# Redesigning a minibinder against FabA

The target was 3-hydroxyacyl-[acyl-carrier-protein] dehydratase FabA from Rhodobacterales.

Target sequence: MPDFPRRFDRDALLACARGELFGPGNAQLPADPMLMMDRITDISADGGAYGKGHVVAELDIRPDLWFFPPHFPGNPVMPGCLMLDGLWQLTGFNLGWRGWTGQGFALGAGQIKLTGMVRPDRRLVRYFVDFTKIIDRRLKMGVADGRLEADGETVCEVKDMRVGLAAAQDAGRGG

Starting minibinder: DKDIRELIEKLIKFLRKLIKEADPDTKEIYEDLLQLLKIAKKNGGKLNYGILRFVARMLRALSPDFEIKFSFN

The predicted pose of the binder on its target:
Amino acid sequence: MPDFPRRFDRDALLACARGELFGPGNAQLPADPMLMMDRITDISADGGAYGKGHVVAELDIRPDLWFFPPHFPGNPVMPGCLMLDGLWQLTGFNLGWRGWTGQGFALGAGQIKLTGMVRPDRRLVRYFVDFTKIIDRRLKMGVADGRLEADGETVCEVKDMRVGLAAAQDAGRGG
Amino acid sequence: DKDIRELIEKLIKFLRKLIKEADPDTKEIYEDLLQLLKIAKKNGGKLNYGILRFVARMLRALSPDFEIKFSFN
């Protein structure tokens, strides 16, 4: 029986971008147009492939998404760097969703495999994030594996994504 | 505007160095970032700053040698 919301629609994600979901100084998703998903369909602290938490999210594919015309003219394809960032966005979201404080920062990624294309004739991208390690100490950090499917076909896999939370005090102090 | 253009040129130069030595999948990530910077170079406004901030964040996460700092606060 869940104690927290396990689903978030687009309005909730936009509220997170404004700092209104988890509160000022805490994890924020980027605002449009850098927000890389339309909804979160499931999230947990103890589910996923490793029992250490997970996120599943979706992006509806449309020809008018901002990255298709310029990447590339006459040959539109979703950039792999945005696939990776979408996975990082969700990894950070899970850490904030756990109730931990501080802004999310991508700290790195291990092996990246780009195995397929997302062109405008696709219908749906699904993101899968599965945490492999949680550090719940003075430093809050998650290590996760990620995957994207386009209409059921795997197009991106990333191992050992690392995202941490930095206290608002530490994030703002360096100026 | 001139300072932003200079920053974009520095990031492009840094990315070209990374691309020369990257494995195929990482090279594709860096090439995508390079293309986004070219878009930002031609555009103005909020999309330009959004792309620039994104590229800097990606490079900081993926490259231990990245030292370019930029704040949009």
């Amino acid at each position: 029986m869940p104690d927290f919301p396990r689903r978030f629609d687009r309005d909730a994600l936009l509220a997170c971008a404004r700092g209104e979901l988890f509160g000022p100084g805490n994890a924020q998703l980027p605002a449009d147009p850098m927000l890389m998903m339309d909804r979160i369909t499931d999230i947990s602290a103890d589910g996923g492939a490793y029992g250490k938490g997970h996120v599943v999210a979706e992006l509806d594919i449309r020809p008018d998404l901002w990255f298709f015309p310029p990447h590339f003219p006459g040959n539109p394809v979703m950039p792999g760097c945005l696939m990776l960032d979408g996975l990082w966005q969700l990894t950070g979201f899970n850490l904030g969703w756990r109730g931990w404080t501080g802004q999310g920062f991508a700290l790195g990624a291990g092996q990246i495999k780009l195995t397929g294309m997302v062109r405008p004739d696709r219908r749906l991208v699904r993101y899968f994030v599965d945490f492999t390690k949680i550090i719940d100490r003075r430093l809050k950090m998650g290590v996760a594996d990620g995957r994207l499917e386009a209409d059921g076909e795997t197009v991106c896999e990333v191992k050992d994504m690392r995202v941490g939370l930095a206290a608002a005090q530490d994030a703002g102090r360096g100026g | 505007d001139k300072d932003i253009r200079e920053l974009i040129e520095k990031l492009i130069k840094f990315l070209r160095k990374l691309i020369k030595e990257a494995d195929p999948d990482t090279k594709e990530i860096y090439e995508d970032l390079l293309q986004l910077l070219k878009i930002a170079k031609k555009n103005g406004g909020k999309l330009n700053y959004g792309i620039l901030r994104f590229v800097a964040r990606m490079l900081r996460a993926l490259s231990p040698d990245f030292e370019i700092k930029f704040s949009f606060n």

All structures here were computed, as was every verdict on whether a change strengthened, weakened or preserved binding.

## Helices 2 and 3 against the C81 region

Step 1 made the replacements I29Q+D32Y in the starting binder, the first template. I29 had touched the target's G80, C81, I112 and L114, while D32 hydrogen-bonded to H71 and the backbone of G80 and C81. The variant ranked lower and could not be placed reliably. Losing both a nonpolar contact and a compact hydrogen-bond acceptor may explain this.

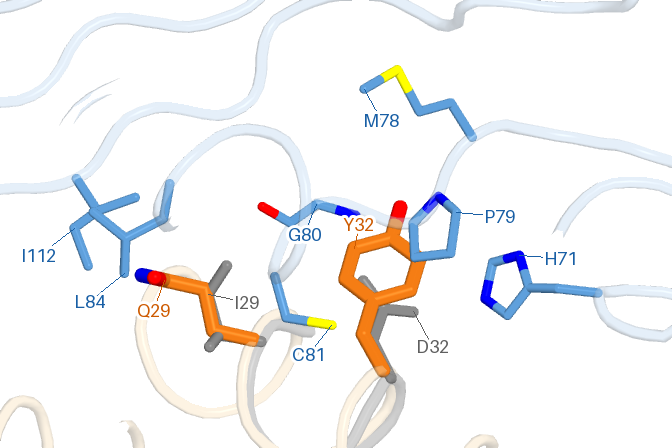
I29Q+D32Y overlaid on the template's pose, with old side chains gray, new ones orange and target residues, including H71, G80 and C81, blue. Dashes in these pictures mark polar contacts in a single prediction; the text counts only contacts that most of the models share.

Step 2 tried F54S+A61W. F54 had rested against the target's M34, C81, L82 and D85, and A61 against W88 and A106. The design ranked far worse, with no dependable pose. Serine may have left a gap, or tryptophan may have lacked room.

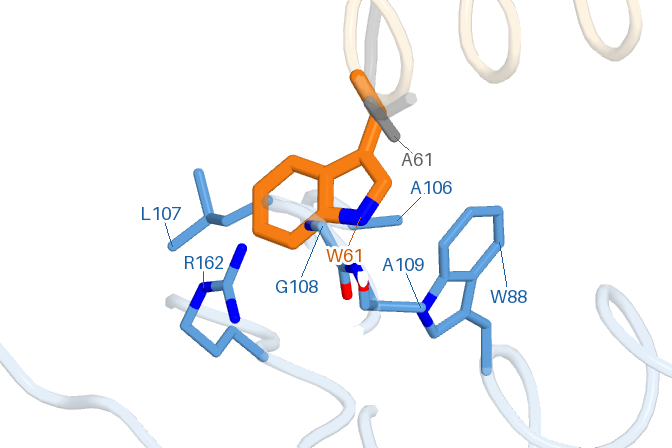
A61W overlaid on the template's pose near target W88 and A106.

Step 3, L36H+F54Y+A61I, altered those same positions along with L36, a neighbor of target W66. It ranked far lower, and its placement was uncertain. Added polarity at 36 and 54 or branching at 61 could have been responsible.

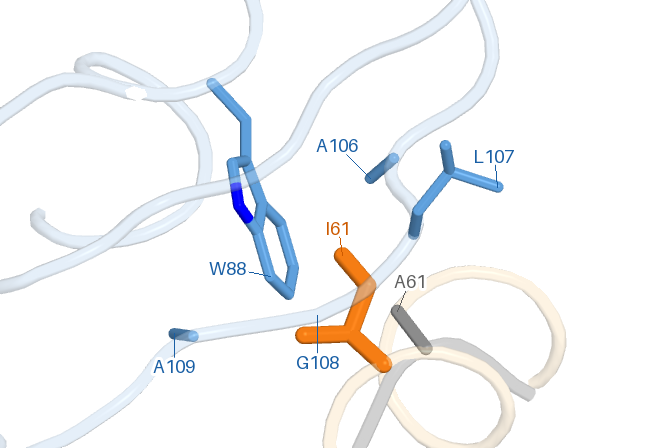
A61I overlaid on the template's pose near target W88, A106 and L107.

In step 4, E28D+D32Y+F54V changed E28, which touched target L114, together with the hydrogen-bonding D32 and the aromatic F54. The ranking fell steeply, and no trustworthy pose emerged. Tyrosine probably could not reproduce aspartate's bonds, though either shortened side chain might also have mattered.

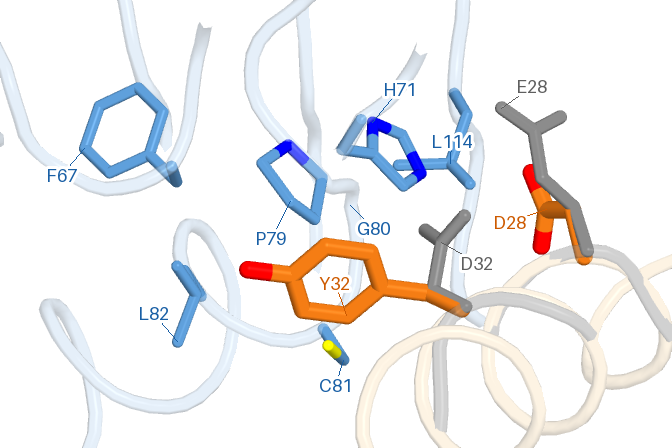
E28D+D32Y overlaid on the template's pose near target H71, C81 and L114.

Step 5 introduced I39F+F54M, replacing the binder's contact with target P70 and its ring beside M34 and L82. The modelled interaction became much stronger, and this design became the template. F39 still met P70, and M54 kept M34 and L82 but left C81 and D85. Binder L36 gained P79 and L82, while D25 and I29 lost touch with L114. Flexible methionine may have let the helices settle better, but neither replacement was tested alone.

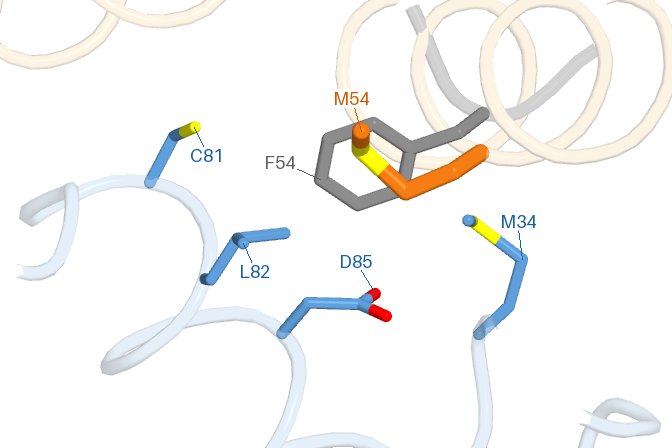
F54M beside target M34, C81, L82 and D85.

Step 6 combined D3K+G50M+M58Q. D3 had no lasting target contact, G50 only grazed target M34, and M58 lay against C81, L84, D85 and W88. This variant ranked higher and took over as the template. M50 spread across the target's A31, D32, P33 and M34, while Q58 hydrogen-bonded to the C81 backbone and stayed against W88. K3 remained clear of the target. Either the newly covered loop or the new bond could explain the gain.

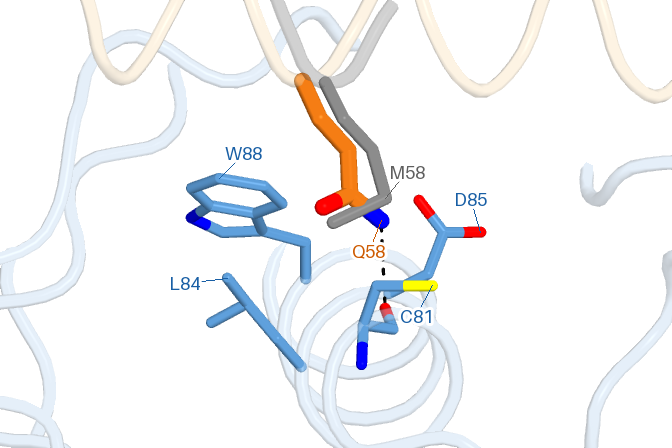
M58Q beside target C81, L84, D85 and W88.

## Outside the interface

In step 7, L7E+F14A+E67D changed binder residues in helices 1 and 4 that made no sustained target contact. The ranking was essentially unchanged, and the template was kept. The new side chains also stayed off the target, which probably explains the indifference.

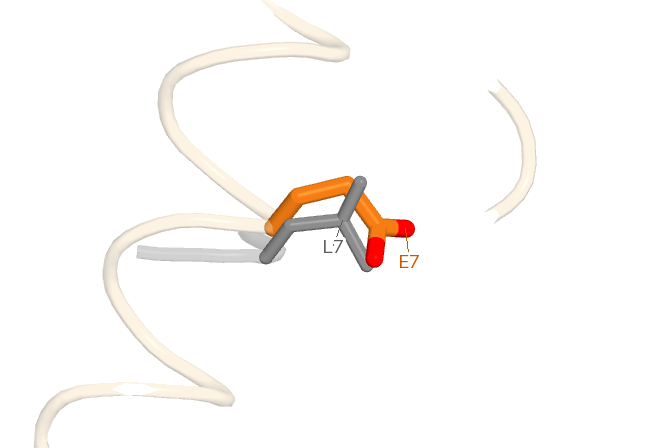
L7E, with no target residue near enough to draw.

## The W66 loop and the W88 patch

Step 8 tested L36A+L62V. L36 had nestled among the target's W66, P70, P79 and L82, and L62 against W88. The variant ranked far worse and lacked a reliable pose. Shortening both leucines probably removed useful hydrophobic packing.

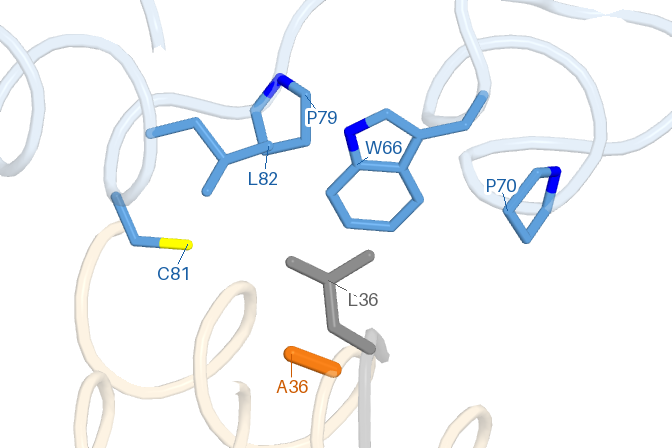
L36A among target W66, P70, P79 and L82.

Step 9, E28V+L36Y+M54R, revisited L36 along with E28, beside target L114, and M54, beside M34 and L82. The modelled interaction weakened. V28 kept L114, Y36 hydrogen-bonded to the target's F67 backbone, and R54 formed a salt bridge with D85. However, binder R57 lost its own bridge to D85, and both 36 and 54 left L82. The new polar bonds may not have repaid those losses.

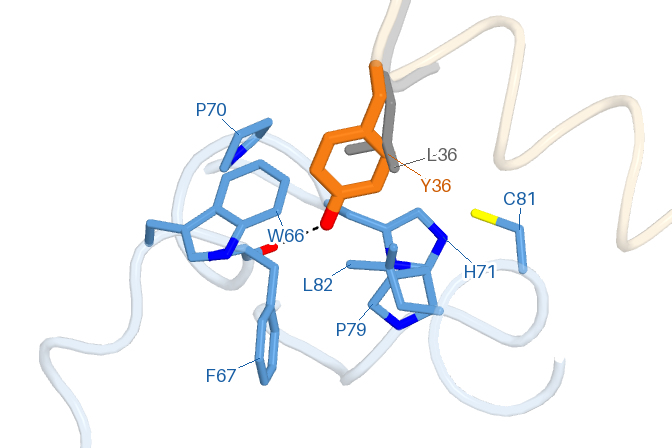
L36Y near target W66, F67, H71 and P79.

Step 10 made Q35R+L47S. Q35 had hydrogen-bonded to the target's P70 backbone and touched H71 and F72, while L47 covered P33 and W66. A much lower ranking followed. R35 retained only F72, S47 had no stable contact, and binder I51 lost W66. Uncovering the target's tryptophan was a plausible cost.

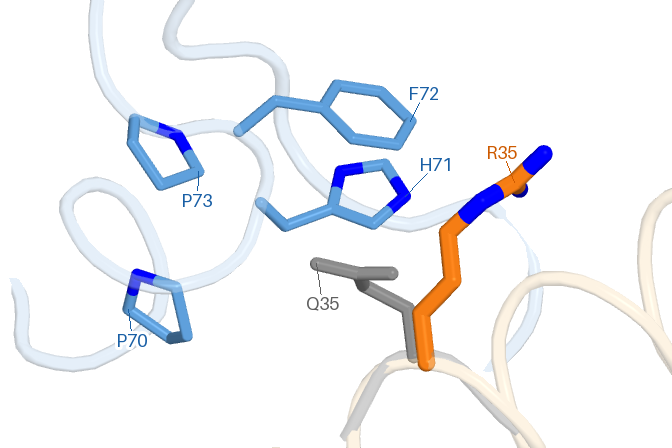
Q35R near target P70, H71 and F72.

Step 11 applied L36F+L47F+A61Q to the leucines flanking target W66 and the alanine against W88, A106 and L107. The design ranked far worse. F36 reached additional residues, including the target's F67 and H71, and Q61 made a backbone-to-backbone hydrogen bond with G108. Yet F47 lost P33, and binder I29 and I51 lost I112 and W66, respectively. The larger side chains may have displaced their neighbors.

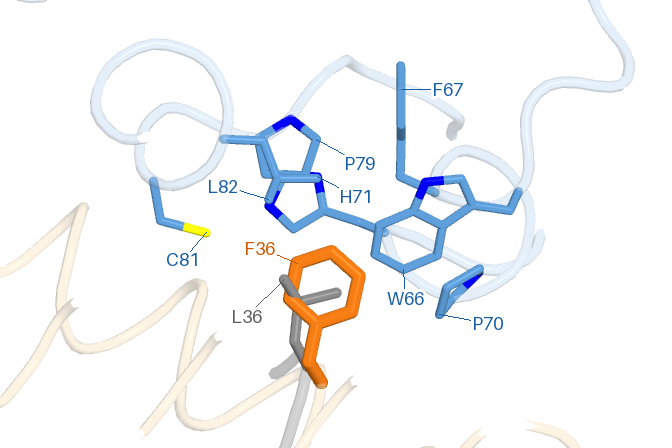
L36F near target W66, F67, H71 and L82.

In step 12, L36W+F39V+M50N changed L36, between target W66 and L82, F39, on P70, and M50, across the A31–M34 loop. Predicted binding got weaker. W36 reached F67 and H71 but left L82, V39 only brushed P70, and N50 kept just M34. The larger ring apparently did not compensate for packing lost elsewhere.

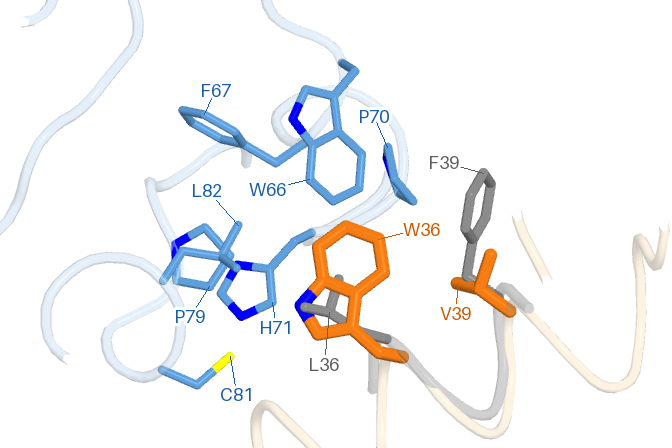
L36W+F39V near target W66, P70 and P79.

## Around C81 and along the rim

Step 13 was D25Q+Q35Y+Q58Y. D25 had touched the target's I112 and K113 and bonded to the L114 backbone, while Q35 and Q58 bonded to the backbone of P70 and C81, respectively. The variant ranked much lower. All those hydrogen bonds persisted and Y58 added one to D85, although binder L36 lost P70. The contacts did not explain so large a drop.

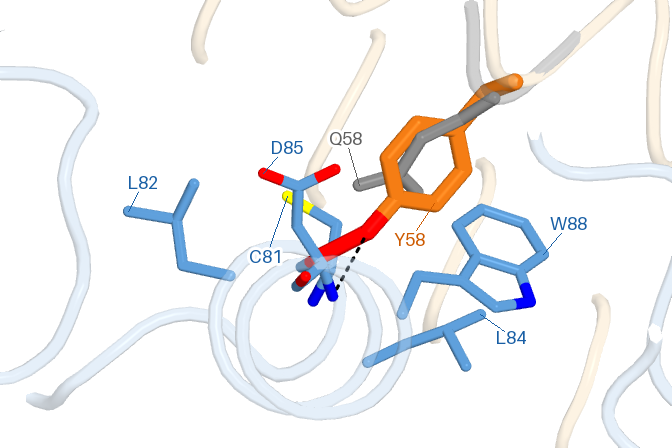
Q58Y beside target C81, L84, D85 and W88.

Step 14 paired L33V+I51E, at binder residues touching target C81 and W66, respectively. It ranked far worse, and its position on the target was uncertain. A charge beside the tryptophan was a likely penalty, though valine's contribution could not be separated.

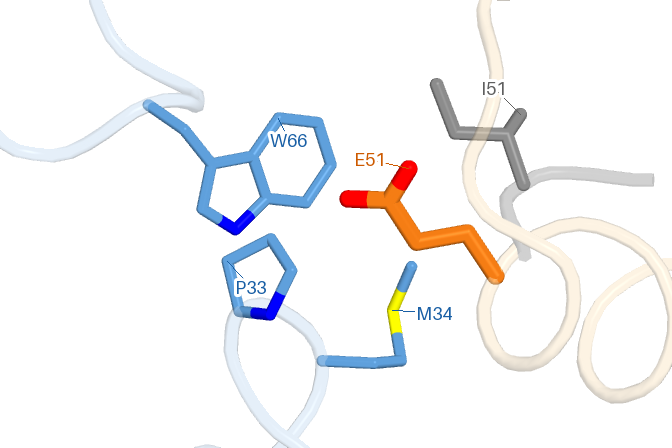
I51E overlaid on the template's pose near target P33, M34 and W66.

Step 15, E28T+K69D, replaced a contact with target L114 and a lysine that had no steady partner. The ranking held about level, so the template stayed. T28 still touched L114, and D69 only skimmed target G174. That contact did not appear to need glutamate's charge.

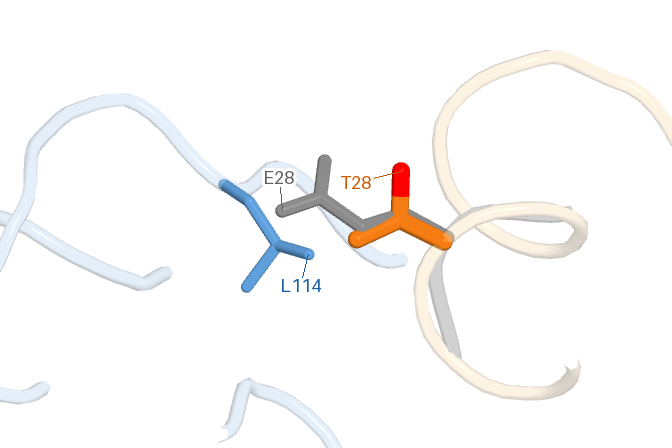
E28T beside target L114.

Step 16 tried L33H+Q35V, changing the leucine against target C81 and the glutamine bonded to P70. The modelled interaction stayed about as strong, and the template was retained. H33 kept C81, and V35 kept H71 and F72 without the hydrogen bond. Binder F39 gained W66 and Q58 bonded to D85, so the lost bond was perhaps dispensable or offset.

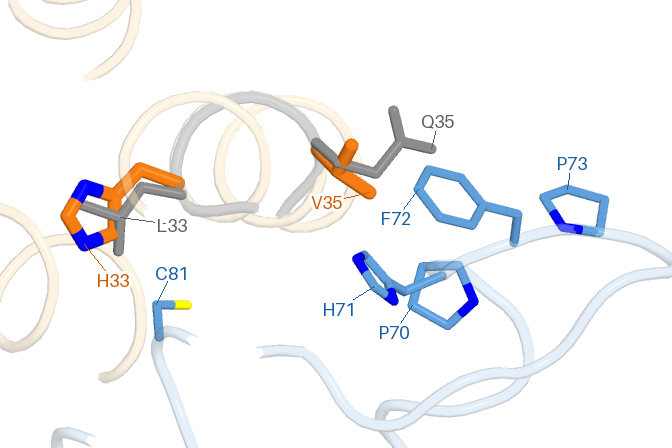
L33H+Q35V near target P70, H71, F72 and C81.

## The whole interface

The best design came from step 6 and carried D3K+I39F+G50M+F54M+M58Q. It ranked far above the start, with a confidently predicted interface.

Final sequence: DKKIRELIEKLIKFLRKLIKEADPDTKEIYEDLLQLLKFAKKNGGKLNYMILRMVARQLRALSPDFEIKFSFN

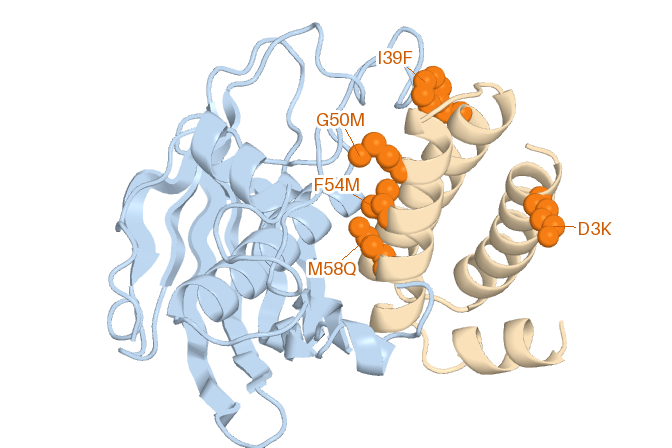
The final complex, with the target pale blue, the binder pale orange and side chains differing from the start as orange spheres.

Because replacements always came in groups, preferences at individual positions remain inferences. On helix 2, the predictions favor D32 for hydrogen bonds to the target's H71, G80 and C81, with nonpolar I29 alongside and D25 at the I112–L114 strand. They favor leucine at 36, between target W66 and L82, and phenylalanine at 39 against P70. Positions 28, 33 and 35 tolerated some replacements.

On helix 3, the predictions favor hydrophobic L47 and I51 against target W66, and flexible methionines at 50 and 54 around M34. R57 pairs with target D85, Q58 bonds to the C81 backbone, and small A61 and nonpolar L62 sit against W88.

They disfavor tyrosine at 32, rings or alanine at 36, larger residues at 61, and polar or charged side chains at 47, 51 and 54. Extra contacts alone did not ensure stronger predicted binding, particularly when existing ones were lost.